The target is tetratricopeptide repeat domain 32, from Boreoeutheria.

Target sequence: MEGQQGQESHATLALAHAHFKKGEYTEAEAQYSVYIRQCAYLASFRANPGSKCSPEDLATAYNNRGQIKYFRVDFYEAMDDYTSAIEVQPNFEVPYYNRGLILYRLGYFDDALEDFKKVLDINPGFQDAALSLKQTILDKEEKQRRNIENNY

Starting binder: MSEEQAVKLFKRVLSEEKRRKLAEEIRKKFPGKKEVTIEQFGEVAKKLLSEDELEKIVVLFVRKEEEDGKIDIETIEKN

A model of the two together, with the target as the first chain:
């Protein structure tokens, strides 16, 4: 039996999605990680003809694994996955939104604003990003006001 | 994928020392080349990079496969 990992990346991804949908996050994360490694080997070795990972599927895998890490409060590891999703599919708005949420919670308001603006550039109907953008502007302004008061 | 985007990816994933060593080893194995294929890159990278590093560099492989399938050696070590 040759290269089972290299031949069935689509089956791995489908299994990861099924676990994710059921809230089985440990299993979903493991399968997304297997899928991503399969994509690396397929592209790197060309040993498994007929198999390939689309940018869309790879971006989704990174984004969803990032969300699992986010639920676990592994914020920097989640942002790494969101950044990888963005790098493979730059016009996919969801990981910009998800990274923006982390940046906002960490107090990096300018970086969060940049990500939320990018979401709305791609998808103007993304209501949650519009709300998050507004809240980030308000919180940035409040932080600036407090800084001025404290320097008096 | 622009050169700037590729440089940012390499800098996010790999230390400066690892980028320099990777470029050096690629030049040793494929002398006189300015670019290498994804397969040639992978032959060297598998020996030098951790599983975590290889996993993150897959973005490069997928993006380059959609273009010309070539990786510029100078991009690896550019600061």
């Amino acid at each position: 039996m040759e290269g089972q990992q290299g031949q069935e990346s689509h089956a791995t991804l489908a299994l990861a999605h099924a676990h994710f949908k059921k809230g089985e996050y440990t299993e979903a994360e493991a399968q997304y990680s297997v899928y991503i490694r399969q994509c690396a080997y397929l592209a790197s070795f060309r040993a498994n003809p007929g198999s390939k990972c689309s940018p869309e599927d790879l971006a989704t895998a990174y984004n969803n694994r990032g969300q699992i890490k986010y639920f676990r409060v592994d914020f920097y590891e989640a942002m790494d996955d969101y950044t990888s999703a963005i790098e493979v599919q730059p016009n996919f708005e969801v990981p910009y939104y998800n990274r923006g949420l982390i940046l906002y919670r960490l107090g990096y308001f300018d970086d969060a604003l940049e990500d939320f603006k990018k979401v709305l550039d791609i998808n103007p109907g993304f209501q949650d990003a519009a709300l998050s953008l507004k809240q980030t502007i308000l919180d940035k302004e409040e932080k600036q006001r407090r800084n001025i008061e404290n320097n008096y | 994928m622009s050169e700037e985007q590729a440089v940012k990816l390499f800098k996010r994933v790999l230390s400066e020392e690892k980028r320099r060593k990777l470029a050096e080893e690629i030049r040793k194995k494929f002398p006189g080349k300015k670019e290498v294929t994804i397969e040639q890159f992978g032959e060297v990278a598998k020996k030098l990079l951790s599983e975590d590093e290889l996993e993150k560099i897959v973005v490069l492989f997928v993006r380059k496969e959609e273009e010309d399938g070539k990786i510029d050696i100078e991009t690896i070590e550019k600061n």

Every structure and binding effect described here comes from computation, and none has been measured.

The first variant pairs R12Y with I38K and is predicted to bind worse than the starting design, which remains the reference, the best design so far. In helix 1, binder Arg12 forms salt bridges with target Asp80 and Glu87 and a hydrogen bond to Ser84, while binder Ile38 only grazes the target. Tyrosine cannot replace that positive charge, a plausible cause, though the variant cannot be placed reliably.

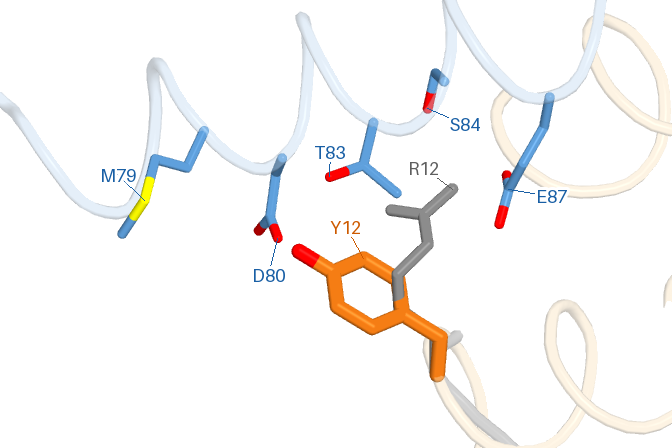
R12Y overlaid on the reference pose, with the old side chain gray, the new one orange and target residues, including Asp80 and Glu87, blue. In every panel, a dashed line is a polar contact in that particular model; the discussion ignores those that don't recur across predictions.

Swapping V62E and R63G together also weakens predicted binding. In helix 4, binder Val62 rests against target Pro55, Leu58 and Val88, and binder Arg63 hydrogen-bonds to the backbone of target Glu87. No dependable pose emerges; a charge facing that nonpolar patch or a helix-loosening glycine could be responsible.

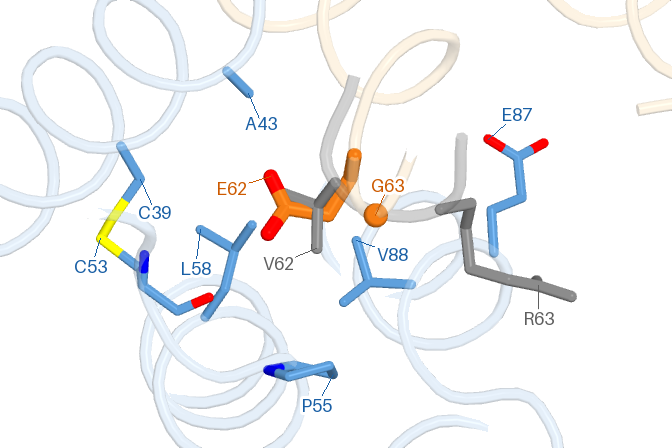
V62E and R63G with target residues including Pro55, Leu58, Glu87 and Val88.

With G42F and E65N, the design is expected to bind worse. Binder Gly42, in helix 3, just brushes target Ser44, and binder Glu65 pairs with target Arg46. Crowding by phenylalanine or the short reach of asparagine might matter, but the new arrangement is uncertain.

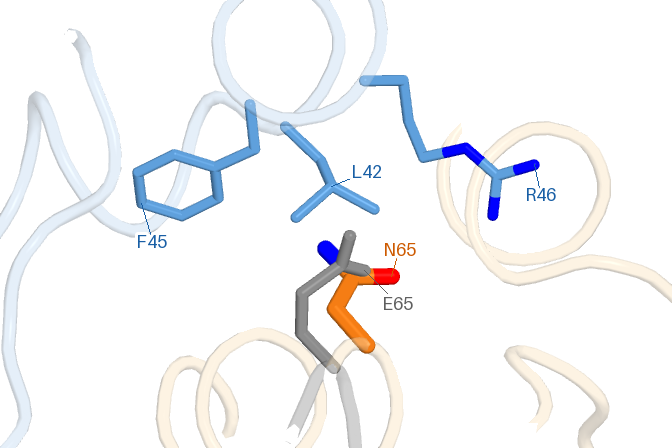
E65N with target Leu42, Phe45 and Arg46.

V59P alone lowers predicted binding. Binder Val59 nestles among target Tyr62, Ser84, Glu87 and Val88. Proline lacks the backbone hydrogen that helices normally use, but without a trustworthy pose, the contacts cannot explain the loss.

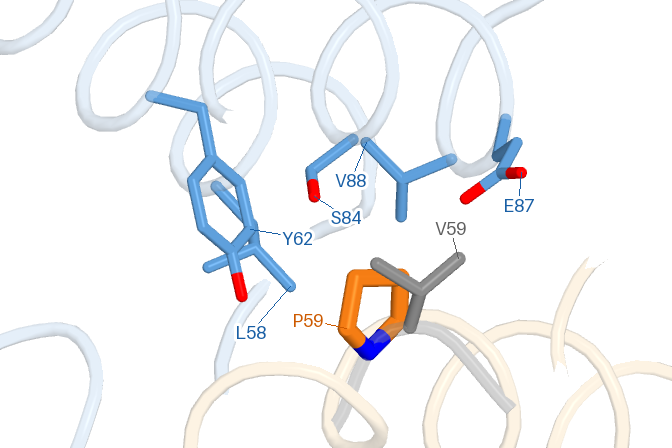
V59P overlaid on the reference pose, with target Tyr62, Ser84, Glu87 and Val88.

The F61L variant is likewise predicted to bind worse. Binder Phe61 lies against target Ala43. Leucine offers less nonpolar surface, which may matter in this sequence, though where it settles is unclear.

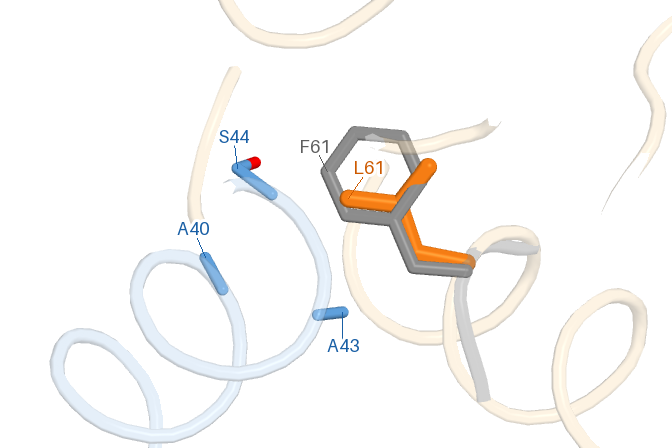
F61L with target Ala40, Ala43 and Ser44.

Combining E39R and V58N gives worse modelled binding. Binder Glu39 sits at the fringe near target Arg46, and binder Val58 contacts target Cys39, Ala40 and Tyr62. The variant has no reliable placement. Arginine could repel Arg46, and polar asparagine may suit the largely nonpolar site poorly.

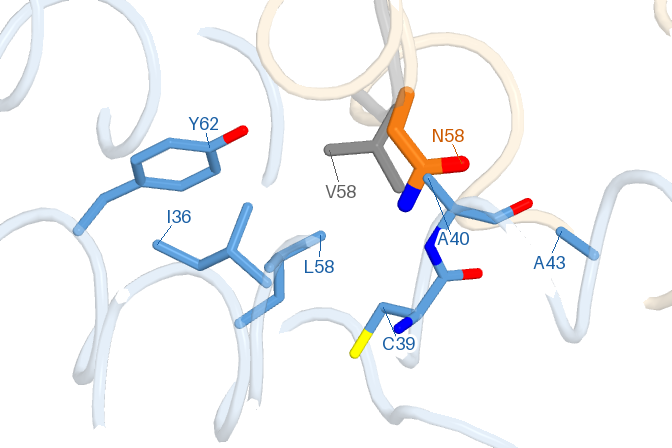
V58N overlaid on the reference pose, with target residues including Cys39, Ala40 and Tyr62.

The single swap E65Q is predicted to bind better and becomes the reference. Binder residue 65, in helix 4, trades its salt bridge with target Arg46 for contact with Ala43 and Lys52. Glutamine keeps glutamate's length without its charge, which may let it lie more comfortably against the alanine.

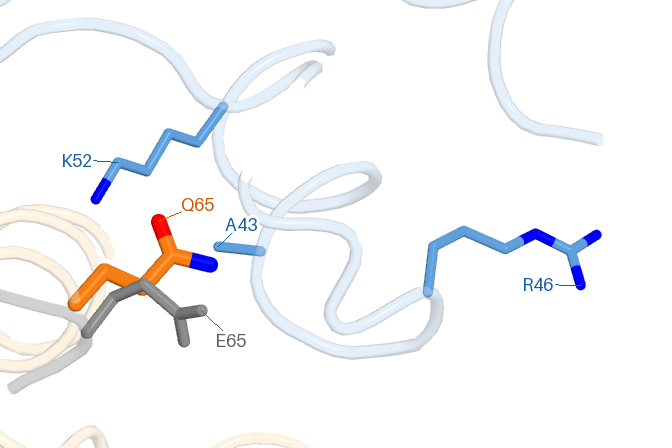
E65Q with target Ala43, Arg46 and Lys52.

K46L leaves predicted binding about the same and is not kept. At this helix 3 position, lysine and leucine both lean on target Phe45. Lysine's hydrocarbon stem probably serves the ring about as well as leucine does.

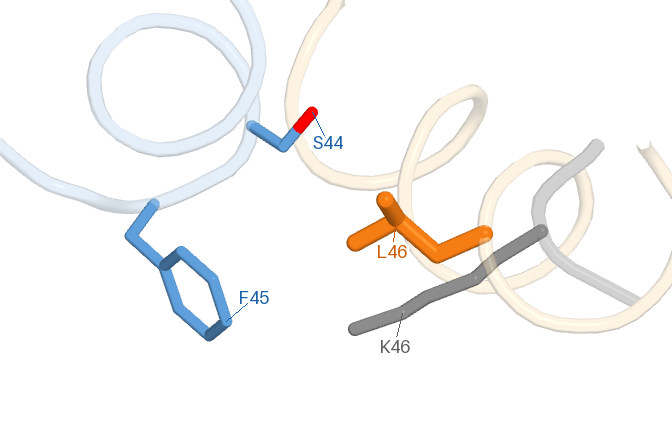
K46L with target Ser44 and Phe45.

Reversing a charge with E43K makes little difference to computed binding, so the reference stands. Neither side chain at binder position 43, in helix 3, keeps a steady hold on the target, which likely explains the indifference.

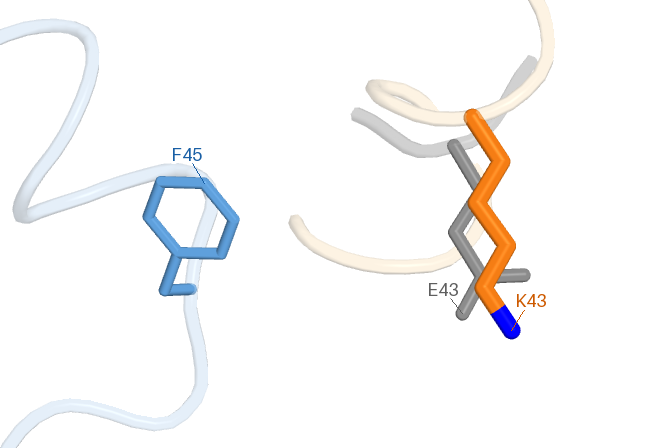
E43K with target Phe45.

Made together, V59P and F61L improve predicted binding, and both are carried forward. Binder Pro59 keeps valine's target neighbours, Tyr62, Ser84, Glu87 and Val88, while binder Leu61 only skims target Ala43 and Ser44. These contacts do not explain the gain. Each swap was unfavorable alone in the starting design, so the difference may lie in their pairing, in the presence of binder Gln65, or in both.

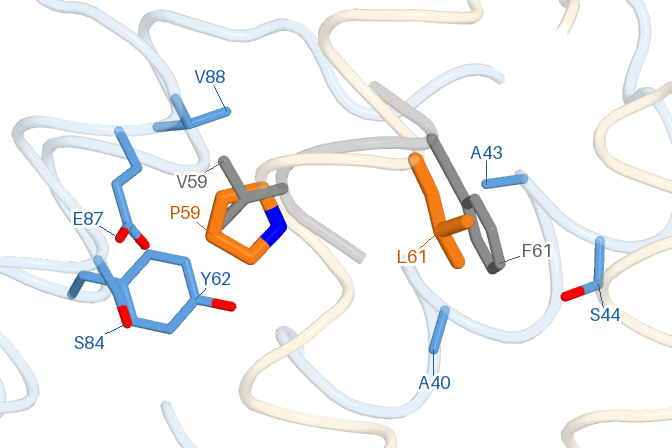
V59P and F61L with target residues including Ala43, Tyr62, Ser84 and Val88.

R12V is predicted to bind far worse. Valine is short and nonpolar, unable to reproduce arginine's bonds to target Asp80, Glu87 and Ser84, and the binder no longer finds a convincing position. This isolated swap suggests that binder Arg12 is an anchor.

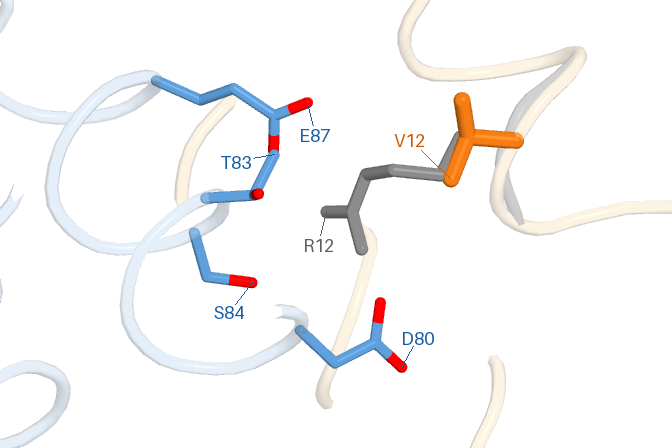
R12V overlaid on the reference pose, with target Asp80, Thr83, Ser84 and Glu87.

Pairing P59N with L61F causes a large drop in predicted binding. Phenylalanine returns to the position facing target Ala43, while polar asparagine replaces the proline ring beside target Tyr62 and Val88. Lost nonpolar packing is a reasonable guess, but the pose is unresolved and neither swap can be singled out.

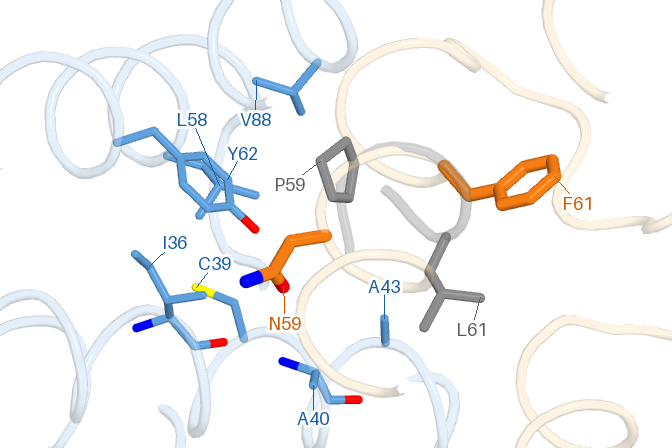
P59N and L61F overlaid on the reference pose, with target residues including Ala43, Tyr62 and Val88.

With I38P, the design is expected to bind better, making it the new reference. In helix 3, isoleucine lightly touched target Ala43 and Ser44, and proline brushes only Ala43. Elsewhere, binder Glu66 gains a salt bridge with target Lys52, and binder Glu55 is no longer close to the like-charged target Asp81. The benefit may therefore be indirect, through a small change in how the binder sits.

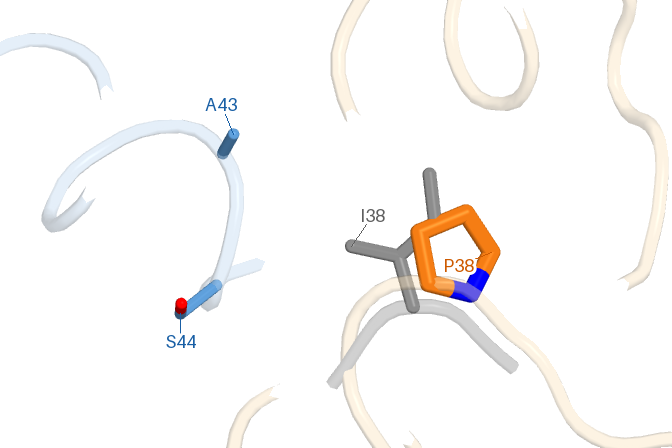
I38P with target Ala43 and Ser44.

E55D and L61M together raise predicted binding, and both join the reference. In helix 4, binder Asp55 retains the salt bridge to target Arg65 and the backbone hydrogen bond with Tyr62, but loses contact with Ile36 and sits near negatively charged Asp81. Binder Met61 rests on target Ala43, as leucine does in the preceding reference. Meanwhile, binder Glu39 and Asp68 gain salt bridges with target Arg46. Those may outweigh the local costs, though neither swap can be credited alone.

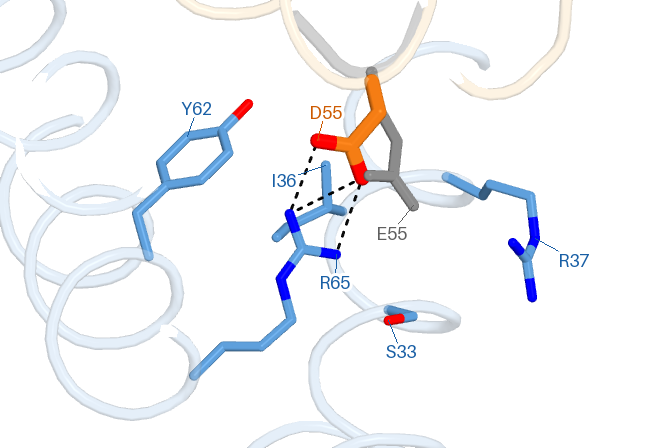
E55D with target residues including Ile36, Tyr62 and Arg65.

The Q65Y variant is modelled as binding far worse. Binder Gln65 lies against target Ala43 and hydrogen-bonds to its backbone. Tyrosine makes no lasting contact, and the binder adopts a different pose, suggesting that the bulky ring cannot stand in for the slender amide.

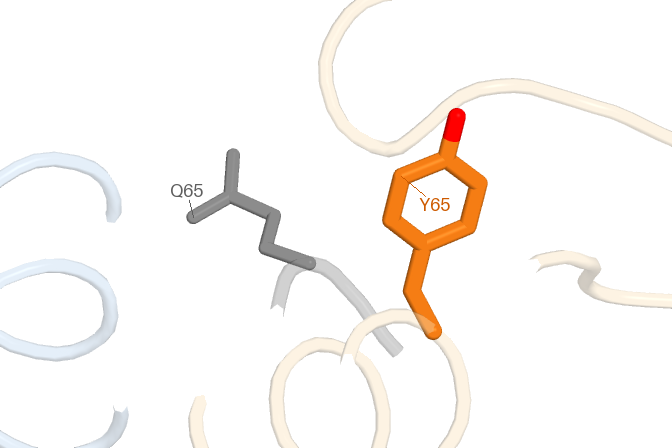
Q65Y with the old binder overlaid on the new pose and no target residue near enough to draw.

Introducing R12P with P59E sharply reduces predicted binding, so the reference is unchanged. The variant gives up the arginine that pairs with target Asp80 and Glu87, and puts an acid at a position facing Glu87 and Val88. Lost attraction, new repulsion or a disturbed helix 1 could each contribute, but there is no credible pose to inspect.

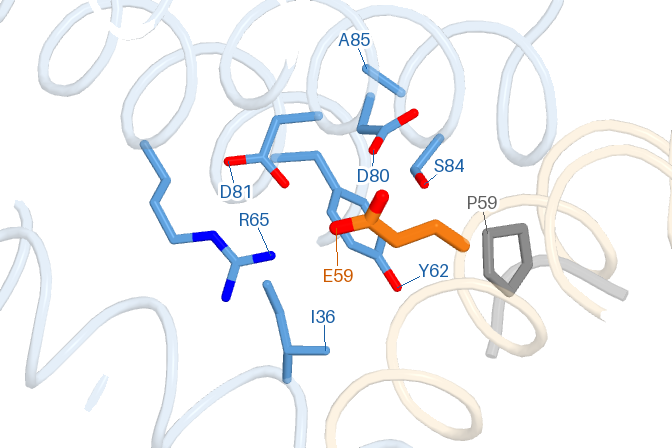
P59E overlaid on the reference pose, with target residues including Tyr62, Asp80, Asp81 and Ser84.

The best design carries I38P, E55D, V59P, F61M and E65Q, and is predicted to bind far better than the start.

Final binder: MSEEQAVKLFKRVLSEEKRRKLAEEIRKKFPGKKEVTPEQFGEVAKKLLSEDELDKIVPLMVRKQEEDGKIDIETIEKN

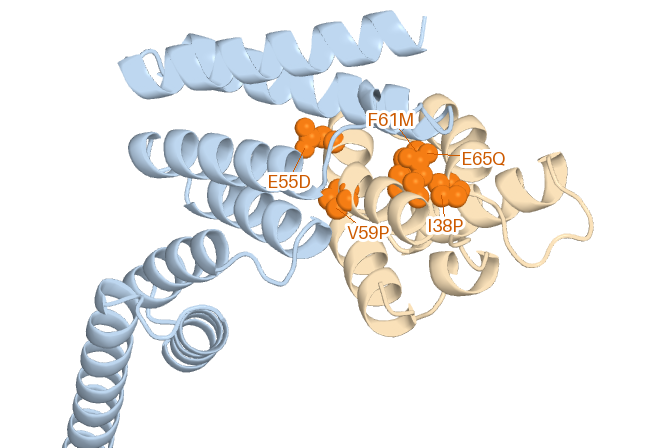
The final complex, with the target pale blue, the binder pale orange and side chains that differ from the start as orange spheres.

For this target, the predictions favor an arginine at binder position 12, facing target Asp80 and Glu87, with helix 4 supplying most of the remaining interface. There they favor compact nonpolar residues, binder Val58, Pro59 and Val62, against target Ala40, Leu58, Tyr62 and Val88. Glutamine is the preferred residue among those tried at binder position 65, and it joins binder Met61 against target Ala43.

Complementary charges surround this core in the model: binder Asp55 meets target Arg65, binder Lys56 meets target Asp80, and binder Glu39 and Asp68 meet target Arg46. Binder Arg63 adds a hydrogen bond to the target's backbone. Proline is favored at binder position 38, while positions 43 and 46 tolerate the swaps tried.

The predictions argue against removing binder Arg12 or placing a bulky ring at 65. They also discourage polar or charged residues at 58, 59 and 62, although that evidence comes only from paired swaps. Choices at 59 and 61 appear to depend on the surrounding sequence and are best judged in combination.